Nanobody variants against Lacticaseibacillus paracasei acylphosphatase

How does one binder suit a surface where charged side chains, aromatic rings and exposed backbone lie close together? Covering a ring is generally favorable, but every polar group taken out of water needs a new partner. This is the problem that a site on acylphosphatase (acyP) from Lacticaseibacillus paracasei poses for a nanobody (VHH).

Target sequence: MVKLAKQIVVRGRVQGVGFRWATKMIADNLDISGTIENRSDGSVFIQAAGEPLNLAKFVAKVKAGPNPYANVSTYEEQPLEDVPNFRGFQVTG

Starting nanobody: QVQLVESGGGVVQPGRSLRLSCAASGFTFSFTDMGWYRQAPGKQRELVASISNSGGYTSYADSVKGRFTISRDNSKNTMYLQMNSLKPEDTAVYYCAKDLFYGSTTYKDYWGQGTQVTVSS

Folding the sequences together gives this model.
């Protein structure tokens, strides 16, 4: 099985609600590597890489809201062509 | 090590104002979403207000919207809650919270000791 990588943008009630930390907990439990950051336009930007089944589970949990305070109103993703060599899953901003 | 210290509580009459402060240390405050929770006697702790790491995005419980204002000063590692038009139902212990965890057994909830707010005539 090869690793897949995606970049993800989520919008909604996603900043100031612990979204990034809750998402990191999910990523660490699913052996997903990558990065997550708050953007100035109110969105959260994620790069995520892992085995296809685990990545699909990660995406489902993100879309559902990773904690009860978050509400994801829009979800966008694109494949990353090459799998970056991430060191775990890190909050970068 | 993480420390969160709330202050600014007290006993006030309905309609008055209080300003709570949370002094934070032991983590990178400017990377961290923060919030205020409160717990009234016999009730579960509830999220009152939250604020993004930059301060640019906030949210409020319906019961306090328009009356309370959360803010932060990242240069002072301090978060604030301005509470205006206080009502008896705002009576509670108010807690400063880091990262807004909701009972994960894998991660430690980080709360301060709390500050008592009592609104009565």
């Amino acid at each position: 099985m090869v690793k897949l990588a995606k970049q993800i943008v989520v919008r909604g009630r996603v900043q100031g609600v612990g979204f990034r930390w809750a998402t990191k907990m999910i990523a660490d439990n699913l052996d997903i590597s990558g990065t997550i950051e708050n953007r100035s336009d109110g969105s959260v930007f994620i790069q995520a890489a892992g085995e296809p089944l685990n990545l699909a589970k990660f995406v489902a949990k993100v879309k559902a809201g990773p904690n009860p305070y978050a509400n994801v109103s829009t979800y966008e993703e694109q494949p990353l062509e090459d799998v970056p060599n991430f060191r775990g899953f890190q909050v970068t901003g | 090590q993480v420390q969160l210290v709330e202050s600014g509580g007290g006993v006030v009459q309905p309609g008055r104002s209080l300003r709570l402060s949370c002094a934070a240390s032991g983590f990178t405050f400017s990377f961290t979403d923060m919030g205020w929770y409160r717990q009234a006697p016999g009730k579960q702790r509830e999220l009152v207000a939250s604020i993004s790491n930059s301060g640019g995005y906030t949210s409020y419980a319906d019961s306090v919207k328009g009356r309370f204002t959360i803010s932060r000063d990242n240069s002072k590692n301090t978060m604030y809650l301005q509470m205006n038009s206080l009502k008896p139902e705002d009576t509670a212990v108010y807690y400063c919270a880091k990262d807004l965890f909701y009972g994960s057994t894998t991660y430690k909830d980080y709360w301060g000791q709390g500050t008592q707010v009592t609104v009565s005539s």

All structures and binding outcomes here are computed predictions, and none comes from an experiment. Residues are numbered sequentially along each chain, without an antibody scheme. Each step mutates the baseline, the best nanobody so far, and is compared with it.

1. What does N53E, in the binder's CDR2, do to the starting design? The variant is predicted to bind worse. A neutral amide becomes a longer, negatively charged side chain, but neither design can be placed reliably on the target, so contacts cannot explain the drop. The start remains the baseline.

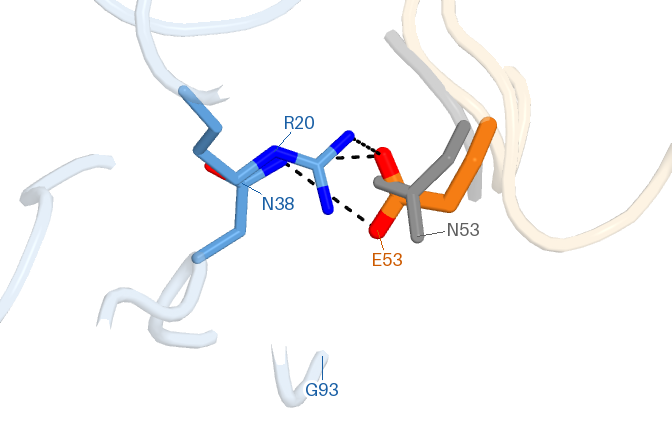
N53E with target R20, N38 and G93, showing the old side chain in gray, the new one in orange and target residues in blue. In every panel, a dashed line is a polar contact in that particular model; the description keeps to bonds found in a majority of the models.

2. How does the nanobody fare with L100T in CDR3? It is expected to be a weaker binder. Threonine is smaller and more polar than leucine, so lost hydrophobic surface is a possible cause, although there is no dependable pose before or after to check this against. L100 stays.

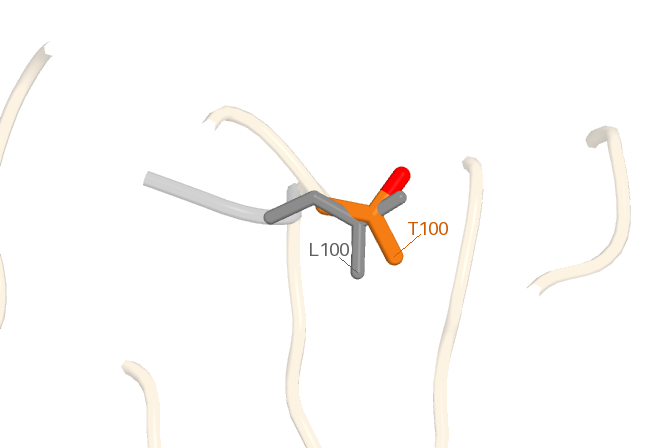
L100T, with the old binder laid onto the new pose and no target residue near enough to draw.

3. What follows from N53D/S59N, both in CDR2? The pair is predicted to bind better and becomes the baseline. The nanobody now adopts a defined pose, in which its D53 forms a salt bridge with target R20 and a hydrogen bond to target N38. Binder N59 only grazes target R13, Q15, G16 and V17. The charge pair is a plausible source of the gain, but the mutations arrive together and neither can claim it alone. Since glutamate fares worse in step 1, any benefit from an acid here probably depends on its length or on the accompanying mutation.

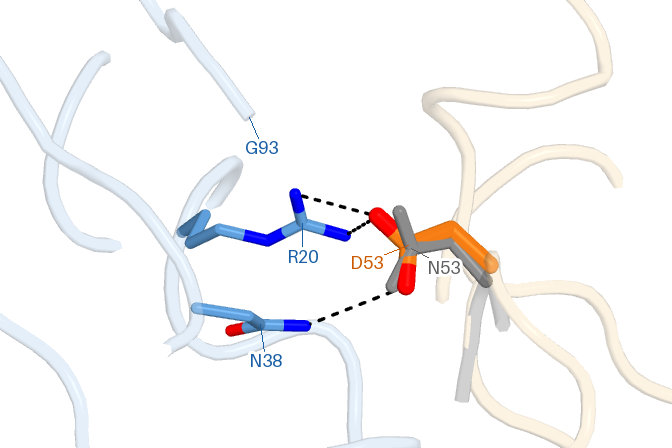
N53D with target R20, N38 and G93.

4. Does F31K, which trades a CDR1 ring for a positive charge, alter binding? It is predicted to bind about as well, and F31 stays. Binder F31 makes a backbone hydrogen bond to target R20, whereas K31 just brushes R20 and W21. Elsewhere, binder Y57 and N59 gain hydrogen bonds to the target backbone, while D33 loses its bond to target G16 and D53 its bond to target N38. These and other shifts may cancel.

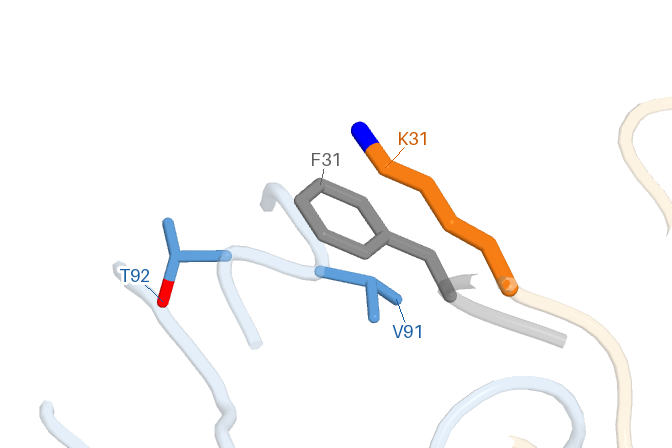
F31K with target V91 and T92.

5. What about F31H, with its smaller, polar ring? Predicted binding is essentially unchanged, so the baseline stands. H31 loses the backbone bond to target R20 and keeps only faint contact. Binder S52 and N59 settle against target Q15 and R13 respectively, but D33 loosens its hold on target V17 and G18, and L100 stops packing against target Y69. This looks like an even exchange.

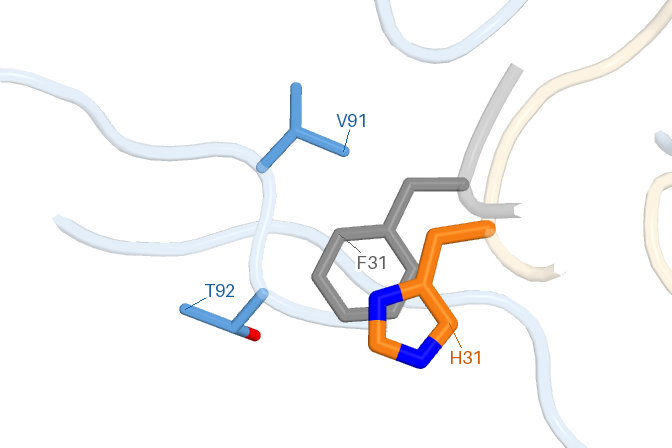
F31H with target V91 and T92.

6. What happens with S50T/N59S in CDR2? The variant is predicted to bind far worse and is set aside. In the baseline, binder S50 hydrogen-bonds to the backbone of target G16, and N59 skims the same loop. After the mutations, no reliable pose remains. Threonine keeps the hydroxyl, but its added methyl may crowd this close approach to the backbone. The return to serine at 59 could also contribute.

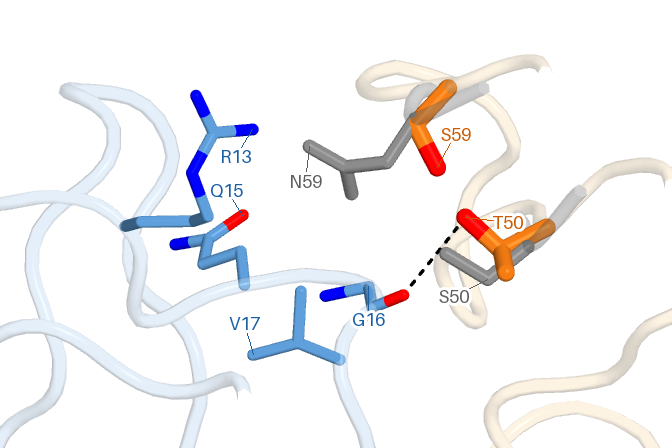
S50T/N59S with target R13, Q15, G16 and V17.

7. How does a larger ring, F31W, compare with the baseline? It is expected to be about as strong a binder and is not kept. W31 retains the backbone hydrogen bond to target R20 and lies against T92 and G93 at the target's C-terminus. Binder S52, D53 and N59 also gain packing. The contacts do not explain why this extra coverage brings no advantage.

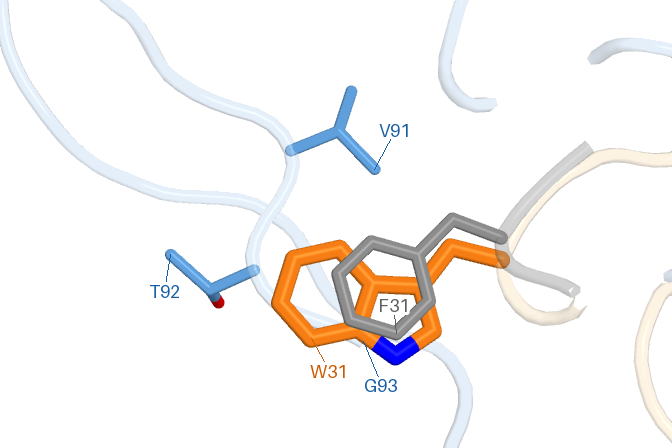
F31W with target V91, T92 and G93.

8. And what does F31R do at the same position? It is predicted to bind better and joins the baseline. R31 gives up the backbone hydrogen bond and makes only glancing contact with target R20 and T92, while binder F101 gains packing against target M25. Positive charge alone is an unlikely reason, because lysine brings no gain. An indirect effect on CDR3 is possible, but the contacts leave the cause open.

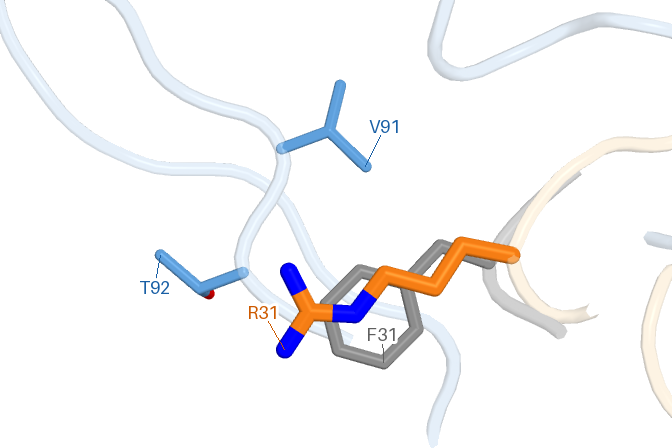
F31R with target V91 and T92.

9. What is the effect of T32M/S52H, which enlarges one residue in CDR1 and one in CDR2? The result is expected to be a much weaker binder, and neither mutation is kept. Beforehand, binder T32 has no consistent partner and S52 lightly touches target G16. Afterward, the nanobody's placement is uncertain. A histidine ring may be too bulky beside that target loop, though this step cannot separate its effect from the methionine's.

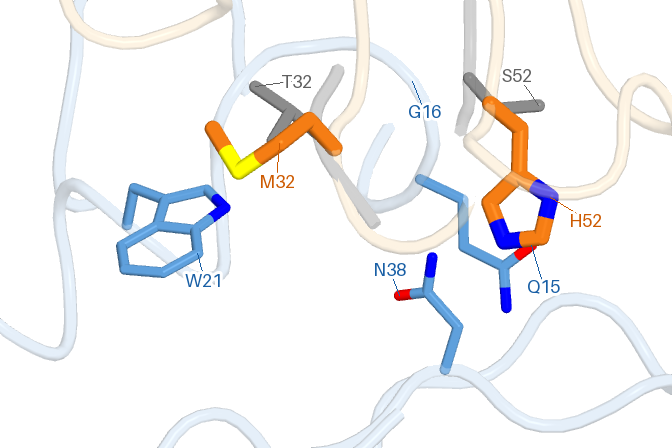
T32M/S52H with target Q15, G16, W21 and N38.

10. How do two tyrosines, T32Y/D53Y, suit the site? This design is predicted to bind far worse, leaving the baseline as it is. Binder T32 has no lasting contact to lose, but D53 pairs with target R20, and the variant has no trustworthy pose. Replacing that compact acid with a large neutral ring is a likely cost, although Y32 may share the blame.

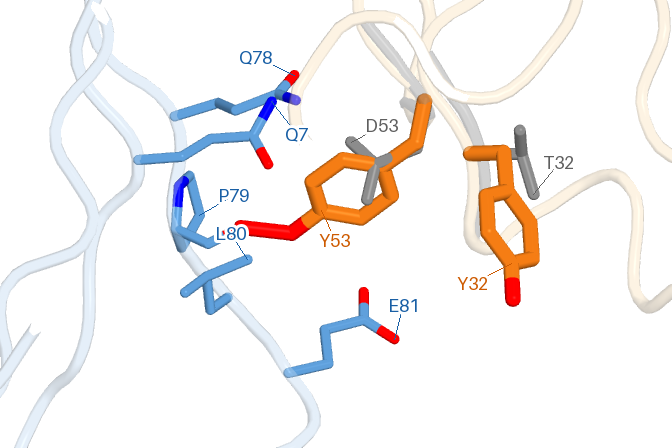
T32Y/D53Y, with the old binder laid onto the new pose and target Q7, Q78, P79, L80 and E81 drawn.

11. What comes of T32F/K108T, in CDR1 and CDR3? The nanobody is predicted to bind far better, and both mutations enter the baseline. Where T32 has no stable partner, F32 rests against target W21, while binder F101 loses its packing against target M25. Position 108 makes no persistent target contact as either lysine or threonine. Covering tryptophan with a nonpolar ring is the most visible explanation, but an indirect effect of removing the lysine's charge cannot be excluded.

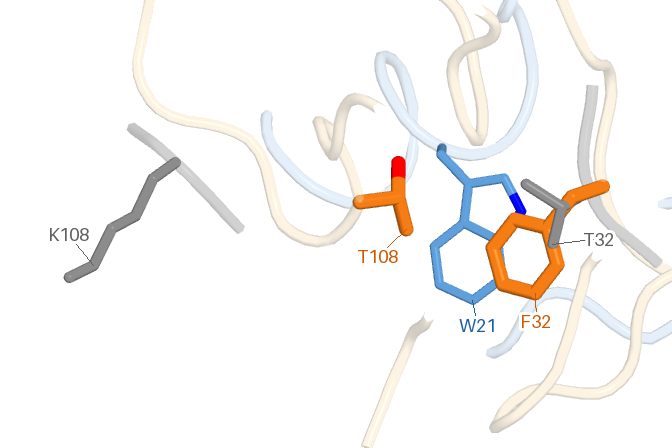
T32F/K108T with target W21.

12. Does F32M/N59Y, which removes a ring from CDR1 and adds one to CDR2, make a difference? Predicted binding stays about level, so the baseline holds. M32 still packs against target W21, and Y59, like N59, lies against target R13. Binder Y37 and F101 gain packing, while the hydrogen bonds from D33 to target G16 and from D53 to target N38 disappear. Methionine seems tolerated at 32 in this setting, which points suspicion in step 9 toward S52H.

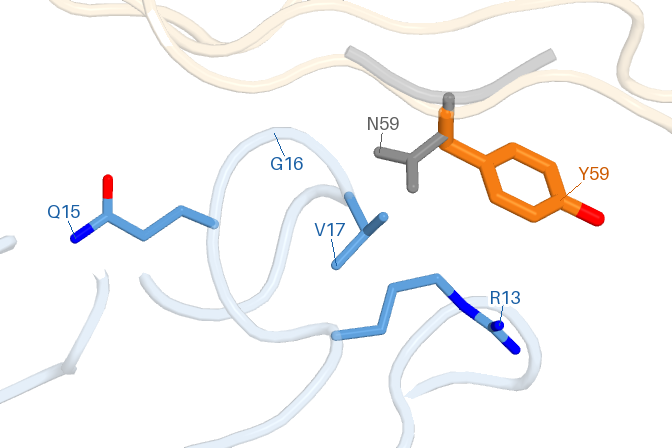
N59Y with target R13, Q15, G16 and V17.

13. What if two polar residues become hydrophobic through D53L/T108F? The variant is expected to be a far weaker binder and is dropped. Leucine resembles aspartate in shape but can make neither its salt bridge to target R20 nor its side-chain hydrogen bond to target N38, and no dependable pose emerges. Binder T108 has no regular contact to lose. Together with step 10, this suggests that the acid at 53 matters, though neither step isolates it.

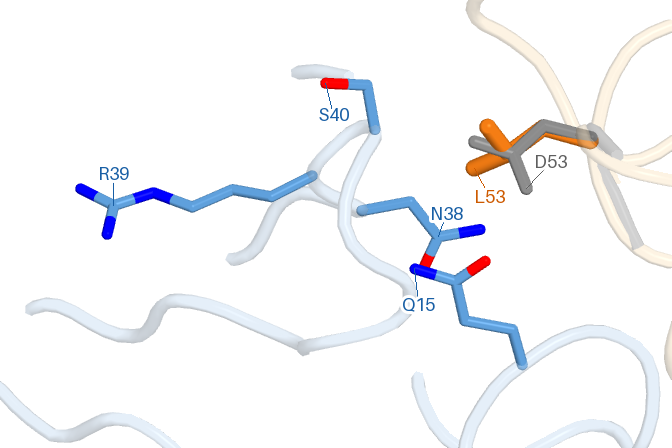
D53L, with the old binder laid onto the new pose and target Q15, N38, R39 and S40 drawn.

14. Where does R31M/F101I, in CDR1 and CDR3, leave the design? It is predicted to bind about equally well and is not carried forward. In place of arginine's light contacts, M31 makes a backbone hydrogen bond to target R20 and packs against V91. I101 loses the backbone hydrogen bond that F101 makes to target Y69, and binder Y37 loses its bond to Y69 too. New contacts from binder N59, L100 and Y102 to the target's G16 to G18 stretch may help compensate.

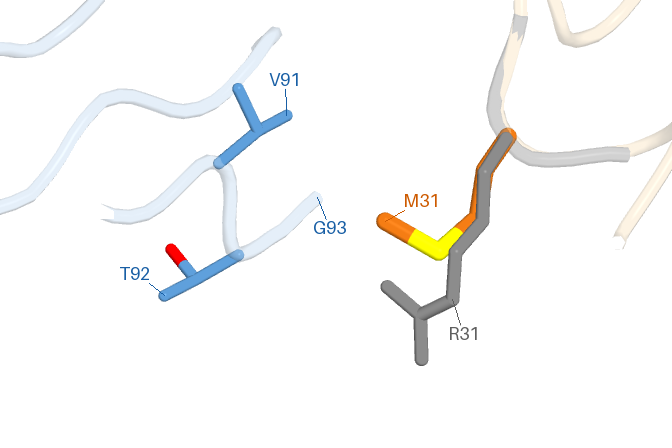
R31M with target V91, T92 and G93.

The best design overall is that of step 11, carrying F31R/T32F/N53D/S59N/K108T. It is predicted to bind far better than the start, and its interface is modelled with moderate confidence.

Final sequence: QVQLVESGGGVVQPGRSLRLSCAASGFTFSRFDMGWYRQAPGKQRELVASISDSGGYTNYADSVKGRFTISRDNSKNTMYLQMNSLKPEDTAVYYCAKDLFYGSTTYTDYWGQGTQVTVSS

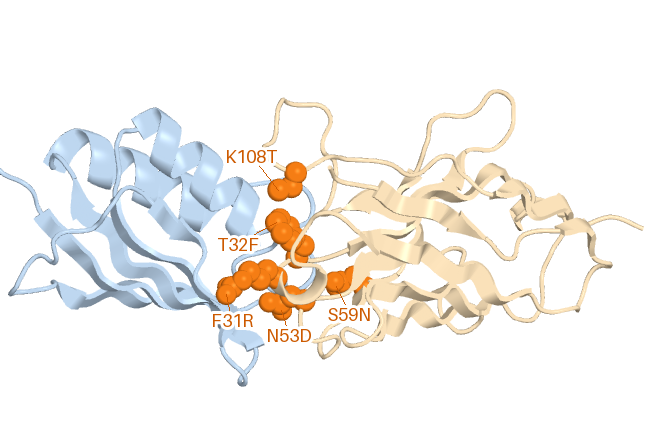
The whole final complex, with the target pale blue, the binder pale orange and the side chains that differ from the start as orange spheres.

What, then, does this target want? The predictions favor short acids around target R20. Binder D33 and D53 both form salt bridges with it, while D33 also hydrogen-bonds to the backbone of target G16, V17 and G18, and D53 to target N38. Beside that loop they favor small polar residues, S50 and S52, with binder Y57 lying against target Q15 and G42.

Around this polar center, the predictions favor nonpolar and aromatic cover. Phenylalanine, or perhaps methionine, at binder position 32 meets target W21. Binder L47 and L100 pack against target Y69, which also hydrogen-bonds with Y37 and the F101 backbone. Binder Y102 covers target P68, and Y107 lies along target K24 and M25 while bonding to D28. Binder positions 31 and 59 appear more permissive, with arginine the best single substitution tried at 31. The changes to avoid are a longer acid or a bulky neutral residue at 53, threonine at 100 and, judging only from paired mutations, extra bulk at 50 or 52.